Scientist: The target is the clan AA aspartic protease (TIGR02281 family) from Roseiarcus fermentans.

Target sequence: MTAGFDPGRAPARPAPTTTPIYLDRDGRTARVDVQLGSITKRMVIDTGATGLSIPAWIAERLLWRREAVEAQSAVMTLANGREELRQGVKLWSVTVGGRTLLDVYATVAPHEAEPLLGFPVLNQAGRFTIDTVAGLLIMG

Starting binder: SLSLLEKVERFKAKVSAIAEELRRQGLDVKEDDAVWIKSDENGNTYLSQYLTIPDIKSIREYREPLRN

Predicted starting complex, target first:
């Protein structure tokens, strides 16, 4: 009698995950927690950001902890139309919505800037849905 | 430029105007409470909301690309 091998089983898709989104009292800003190496930070979900933007104090901490390395600079177009050269770093890992990305490029913003999460980073992590009423990020 | 949530509110207003026009035509229209931001397999991001019209057993999805 034949035992054992089952050639018909396909790999399962990862289960969807659900993560809270935090809304400011004024209803304008939505944030989600992102793990930057070993540091968790509540980041603004920003339609204008093309990637990950972190203030200098976070970048310095990650570099000190060896959870990021220096990377190429990028020319950034600011909201007022001006162009600015920003230092780049490459983070060893970034986790959002239960999905982990490796070797993620980020630009370094001024010390006082809000940390920003652009949609391209979410798209790299996988297909996503945001329920703007329930305040949920759904990956998968 | 508008924040993410300001873009959501503008979209809701557009869909609500569509719903009001359908009601003026005599249809019973229910606006779904949920307003979604979705990505597709090409990385495009869009706003989405559903209208339900029970009299004709119709559920209609309205979409708008999400821009800066």
């Amino acid at each position: 009698m034949t035992a054992g091998f089952d050639p018909g089983r396909a790999p399962a898709r990862p289960a969807p995950t659900t993560t809270p989104i935090y809304l400011d009292r004024d209803g304008r800003t939505a944030r989600v927690d992102v793990q930057l190496g070993s540091i968790t930070k509540r980041m603004v979900i920003d339609t204008g950001a093309t990637g990950l933007s972190i203030p200098a104090w976070i970048a310095e901490r990650l570099l000190w902890r060896r959870e990021a390395v220096e990377a190429q600079s990028a020319v950034m177009t600011l909201a007022n139309g001006r162009e600015e050269l920003r230092q780049g770093v490459k983070l060893w890992s970034v986790t959002v919505g239960g999905r982990t990305l490796l070797d993620v490029y980020a630009t370094v913003a001024p010390h006082e800037a809000e940390p920003l999460l652009g949609f391209p980073v979410l798209n790299q992590a996988g297909r996503f849905t945001i329920d703007t009423v329930a305040g949920l990020l759904i990956m998968g | 430029s508008l924040s993410l949530l300001e873009k959501v509110e503008r979209f809701k207003a557009k869909v609500s105007a569509i719903a009001e026009e359908l009601r003026r035509q005599g249809l019973d229209v229910k606006e779904d409470d949920a307003v979604w931001i979705k990505s597709d397999e090409n990385g495009n991001t869009y706003l989405s909301q559903y209208l339900t019209i029970p009299d004709i057993k119709s559920i209609r999805e309205y979409r708008e690309p999400l821009r800066n």

Colleague: Every structure and binding outcome here is a prediction from a modeled interface, not a measurement.

Scientist: With the starting binder as the reference, what does Glu41Gln do?

Colleague: It ties by the score. The binder's loop residue Glu41 only grazes target Arg127, and glutamine makes no lasting contact, so this charge seems to matter little. Binder Lys7 gains packing against target Thr47, but the reference stays.

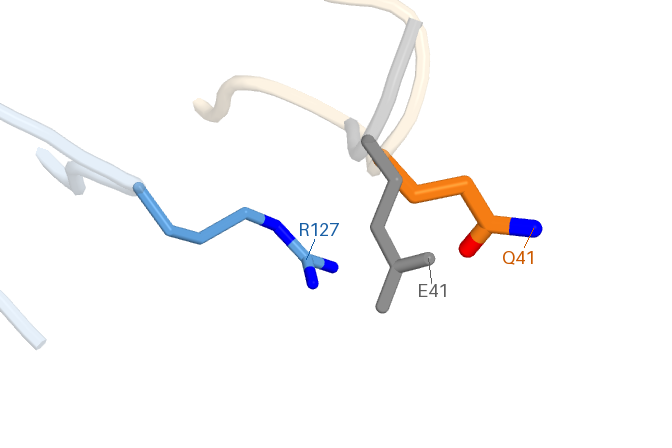
Glu41Gln beside target Arg127, with the old side chain gray, the new one orange and target residues blue. Dashes in these pictures mark polar contacts in a single prediction; only those that persist from model to model count as bonds in the text.

Scientist: What about Glu6Ser/Leu66Phe?

Colleague: The variant is predicted to bind about as well, and isn't kept. Serine in the binder's helix gives up a salt bridge and packing with target Arg28, while phenylalanine meets target Thr47 and Phe119 as leucine does. The changes could each be neutral or could cancel.

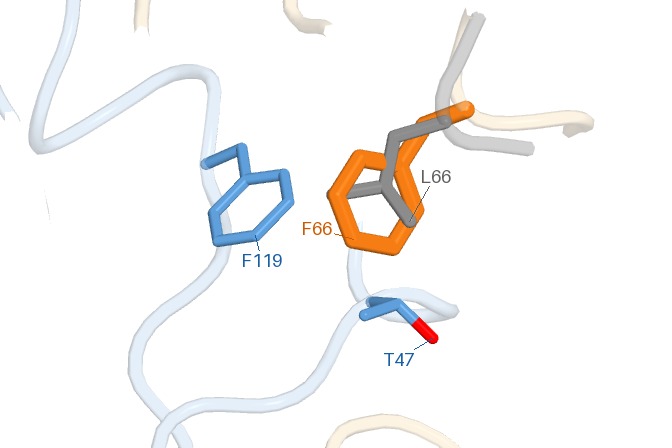
Leu66Phe near target Thr47 and Phe119, with the old binder laid onto the new pose.

Scientist: And Gly43Leu?

Colleague: The calculation strongly disfavors it. Gly43, in the binder's second strand, hydrogen-bonds through its backbone to target Asn123. With leucine, the binder has no reliable placement. Perhaps this spot needs glycine's small size or backbone freedom.

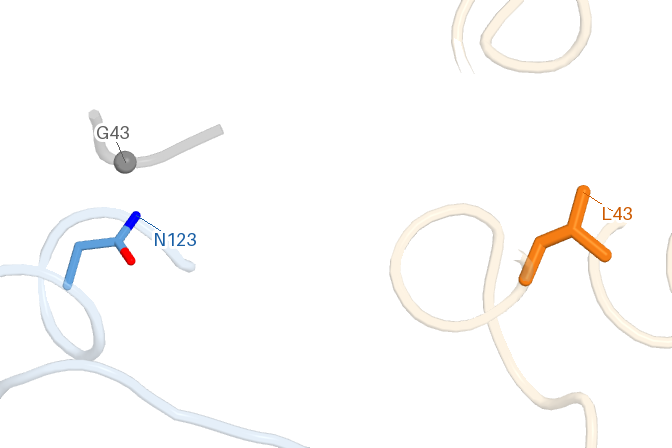
Gly43Leu near target Asn123, with the variant laid onto the reference pose.

Scientist: How does Thr45Leu fare, along the same strand?

Colleague: It is far inferior by the score. Binder Thr45 rests against target Phe119 and Phe128, and the complex becomes uncertain with leucine. Aromatic rings usually welcome a nonpolar neighbor, so leucine's length or shape may be the trouble.

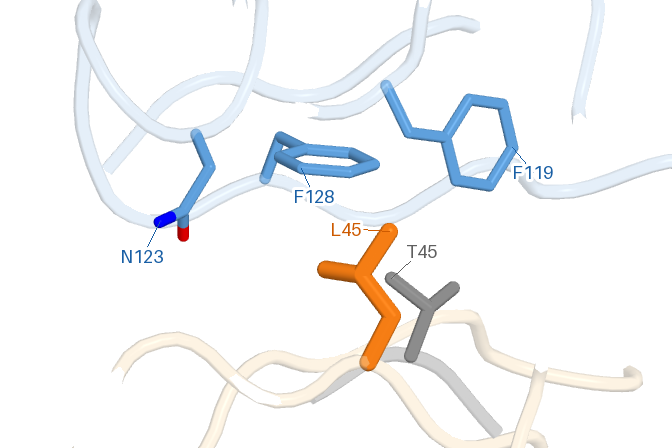
Thr45Leu with target Phe119, Asn123 and Phe128.

Scientist: What happens with Val35His/Ser39Phe?

Colleague: That variant underperforms in silico. Both positions lie in the binder's first strand, where Val35 pairs backbone to backbone with target Thr132, and Ser39 with target Phe128. The variant has no dependable pose. Bulkier side chains might disturb the pairing, but neither change is isolated.

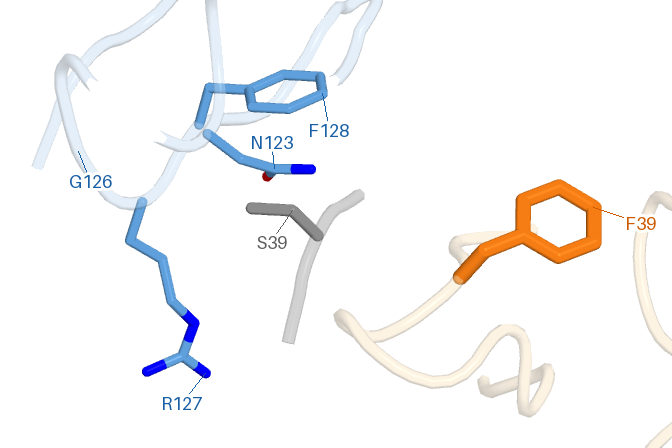
Ser39Phe laid onto the reference pose, with target Asn123, Gly126, Arg127 and Phe128.

Scientist: And Ser3Thr/Leu5Met?

Colleague: It is predicted to bind far better and becomes the reference. Just before the binder's helix, Thr3 keeps serine's hydrogen bond to the backbone of target Arg28, though not its packing. Within the helix, Met5 touches target Leu23, Gly27 and Arg28, as leucine does. Binder Lys7 gains packing with target Thr47, and binder Glu6 loses it with Arg28. Flexible methionine may fit more comfortably, but these contacts don't explain so large a gain or show which change supplies it.

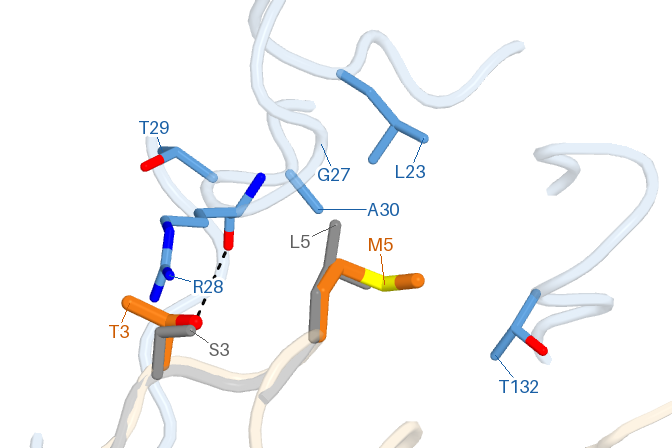
Ser3Thr/Leu5Met among target Leu23, Gly27, Arg28, Thr29, Ala30 and Thr132.

Scientist: From there, what does Met5Glu/Trp36Arg do?

Colleague: It underperforms badly in silico. In the reference, Met5 sits by target Leu23, and first-strand Trp36 lies across target Thr129 and Asp131. The variant can't be placed with confidence. A charge beside nonpolar Leu23 could be costly, though either change may contribute.

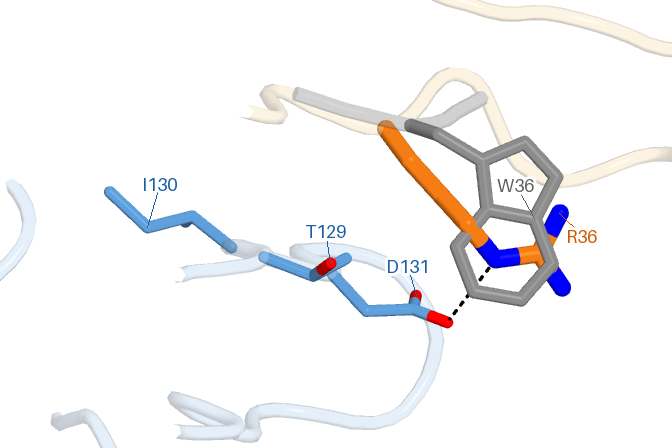
Trp36Arg with target Thr129, Ile130 and Asp131.

Scientist: What about Leu66Ser?

Colleague: Predicted binding is much worse. Leu66, in a loop near the binder's end, leans on target Thr47 and Phe119, which serine hardly reaches. Phe119 also loses binder Leu4, though it gains binder Ile37. Since phenylalanine appears tolerated at 66, the position probably needs hydrophobic bulk.

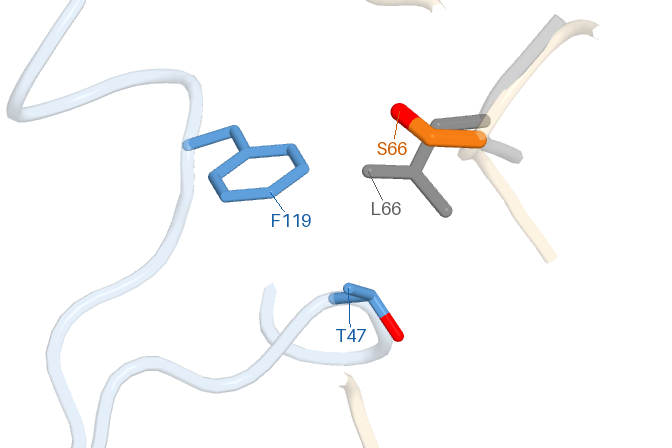
Leu66Ser beside target Thr47 and Phe119.

Scientist: How does Trp36Arg/Ser39Ala compare?

Colleague: It is inferior by the score. Arginine keeps contact with target Thr129 and trades packing against Asp131 for a salt bridge. Alanine retains backbone pairing with target Phe128, but serine's side-chain hydrogen bond to that residue disappears, as does the backbone bond to target Arg127. Packing shifts elsewhere too. The salt bridge apparently doesn't cover the combined losses.

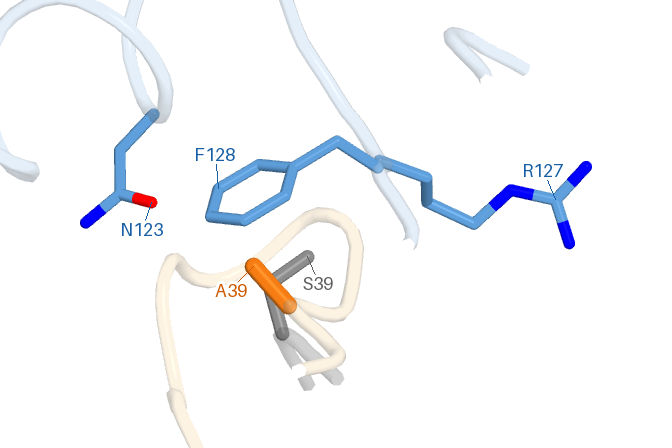
Ser39Ala with target Asn123, Arg127 and Phe128.

Scientist: And Trp36Thr?

Colleague: It is heavily disfavored by the calculation. Threonine still touches target Thr129 and Asp131, but presumably covers much less than tryptophan's broad ring. Binder Ile37 also shifts from target Thr132 to Phe119, while binder Leu4 leaves Phe119 and Met5 reaches Thr132.

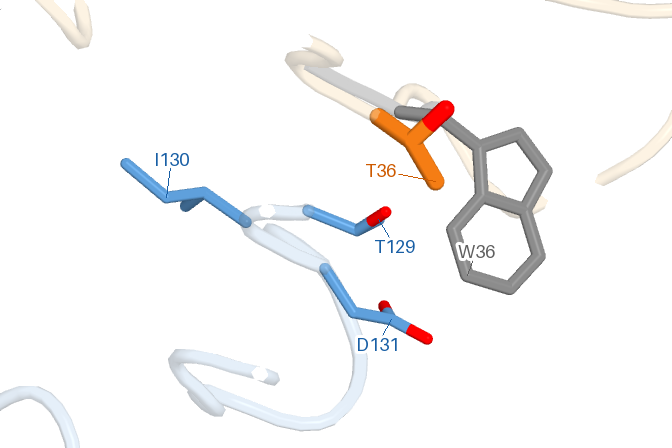
Trp36Thr against target Thr129, Ile130 and Asp131.

Scientist: What comes of Lys38Arg/Asp40Ser?

Colleague: The pair is predicted to bind worse. In the binder's first strand, Lys38 just brushes target Phe128 and Thr129, whereas arginine settles against Thr129. Serine loses aspartate's faint contact with target Arg127. A weak charge attraction may go with it, but the two effects can't be separated.

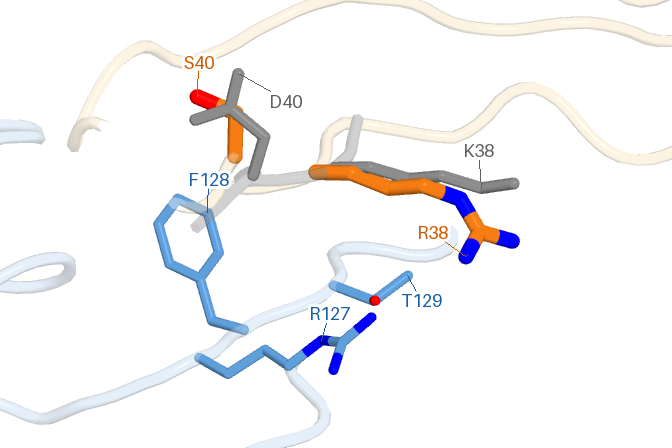
Lys38Arg/Asp40Ser alongside target Arg127, Phe128 and Thr129.

Scientist: What about Val35Leu/Ser39Phe?

Colleague: By the score, it is far inferior. The reference pairs these positions with target Thr132 and Phe128, while the variant yields no trustworthy arrangement. Both variants carrying Phe39 share that problem, which suggests crowding by the ring, although both also replace Val35.

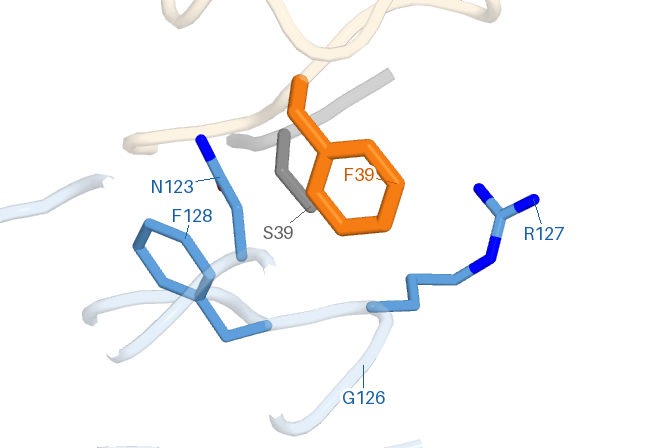
Ser39Phe near target Asn123, Gly126, Arg127 and Phe128.

Scientist: And Lys38Gln?

Colleague: It underperforms by a wide margin in silico. Glutamine rests against target Thr129, which lysine only skims, and target Phe119 exchanges binder Leu4 for Ile37. The contacts don't readily explain a drop this large.

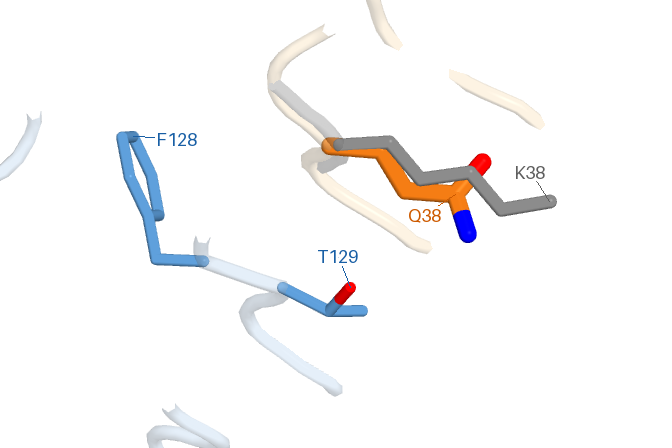
Lys38Gln beside target Phe128 and Thr129.

Scientist: How does Thr45Val fare?

Colleague: The calculation strongly favors it, making it the new reference. Threonine at this stage contacts only target Phe128, whereas valine meets Phe119 too. Valine keeps threonine's compact, branched shape but replaces its hydroxyl with a methyl group. That probably suits the two rings without the extra length leucine brings.

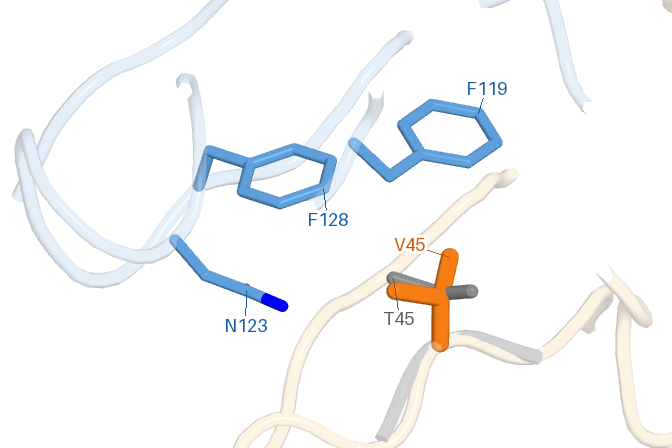
Thr45Val with target Phe119, Asn123 and Phe128.

Scientist: What does Leu27Lys do?

Colleague: Predicted binding is essentially unchanged, so Leu27 stays. Neither side chain in this binder loop keeps contact with the target, which probably explains the indifference.

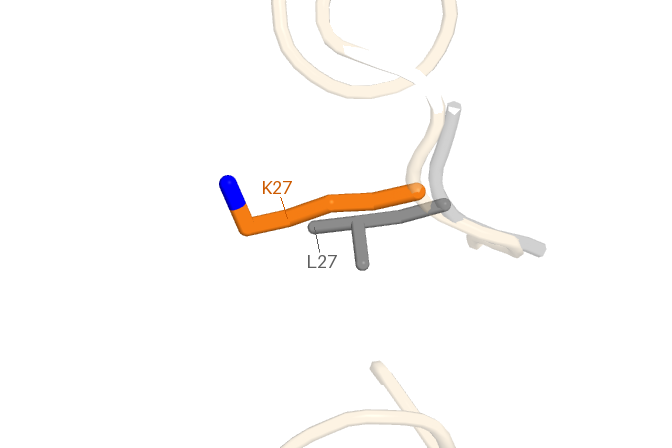
Leu27Lys, with no target residue near enough to draw.

Scientist: And Ser39Asn?

Colleague: It outperforms the reference in silico and is carried forward. Asparagine keeps hydrogen bonds to target Arg127 and the Phe128 backbone, though serine's backbone-to-backbone bond with Phe128 is gone. It adds bonds to target Asn123 and the Gly126 backbone, plus packing against Arg127. Its longer amide side chain likely reaches polar partners that serine cannot. Binder Ile37 and Lys38 also gain packing with target Phe119 and Thr129, respectively.

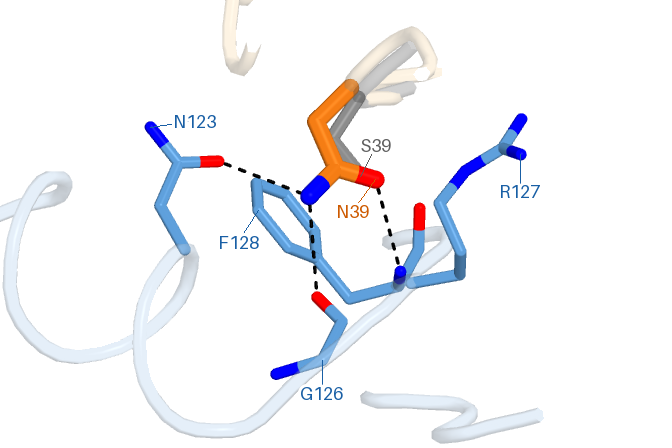
Ser39Asn among target Asn123, Gly126, Arg127 and Phe128.

Scientist: Which design is best overall?

Colleague: The one carrying Ser3Thr/Leu5Met/Ser39Asn/Thr45Val. It is predicted to bind far better than the start, with a confidently modeled interface.

Its sequence: SLTLMEKVERFKAKVSAIAEELRRQGLDVKEDDAVWIKNDENGNVYLSQYLTIPDIKSIREYREPLRN

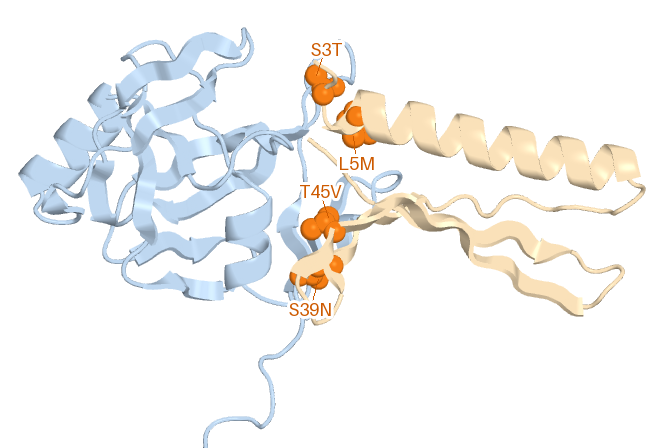
The whole final complex, with the target pale blue, the binder pale orange and side chains that differ from the start as orange spheres.

Scientist: So what does this target want from a binder?

Colleague: The predictions favor a strand that pairs with the target's own, through backbone bonds from binder Val35 and Ile37 to target Thr132 and Ile130. Along that binder strand, they prefer broad tryptophan at 36, lysine at 38 and a hydrogen-bonding amide at 39. Around target Phe119, they favor a nonpolar cluster of binder Leu4, Ile37, compact Val45 and a bulky residue at 66. Near target Leu23 and Arg28, binder Thr3 and Met5 are favored as a pair.

In the binder, the predictions argue against leucine in place of Gly43 or at 45, small polar residues at 36 or 66, and glutamine at 38. Phenylalanine at 39 and charges at 5 or 36 also look risky, though that evidence comes only from paired changes.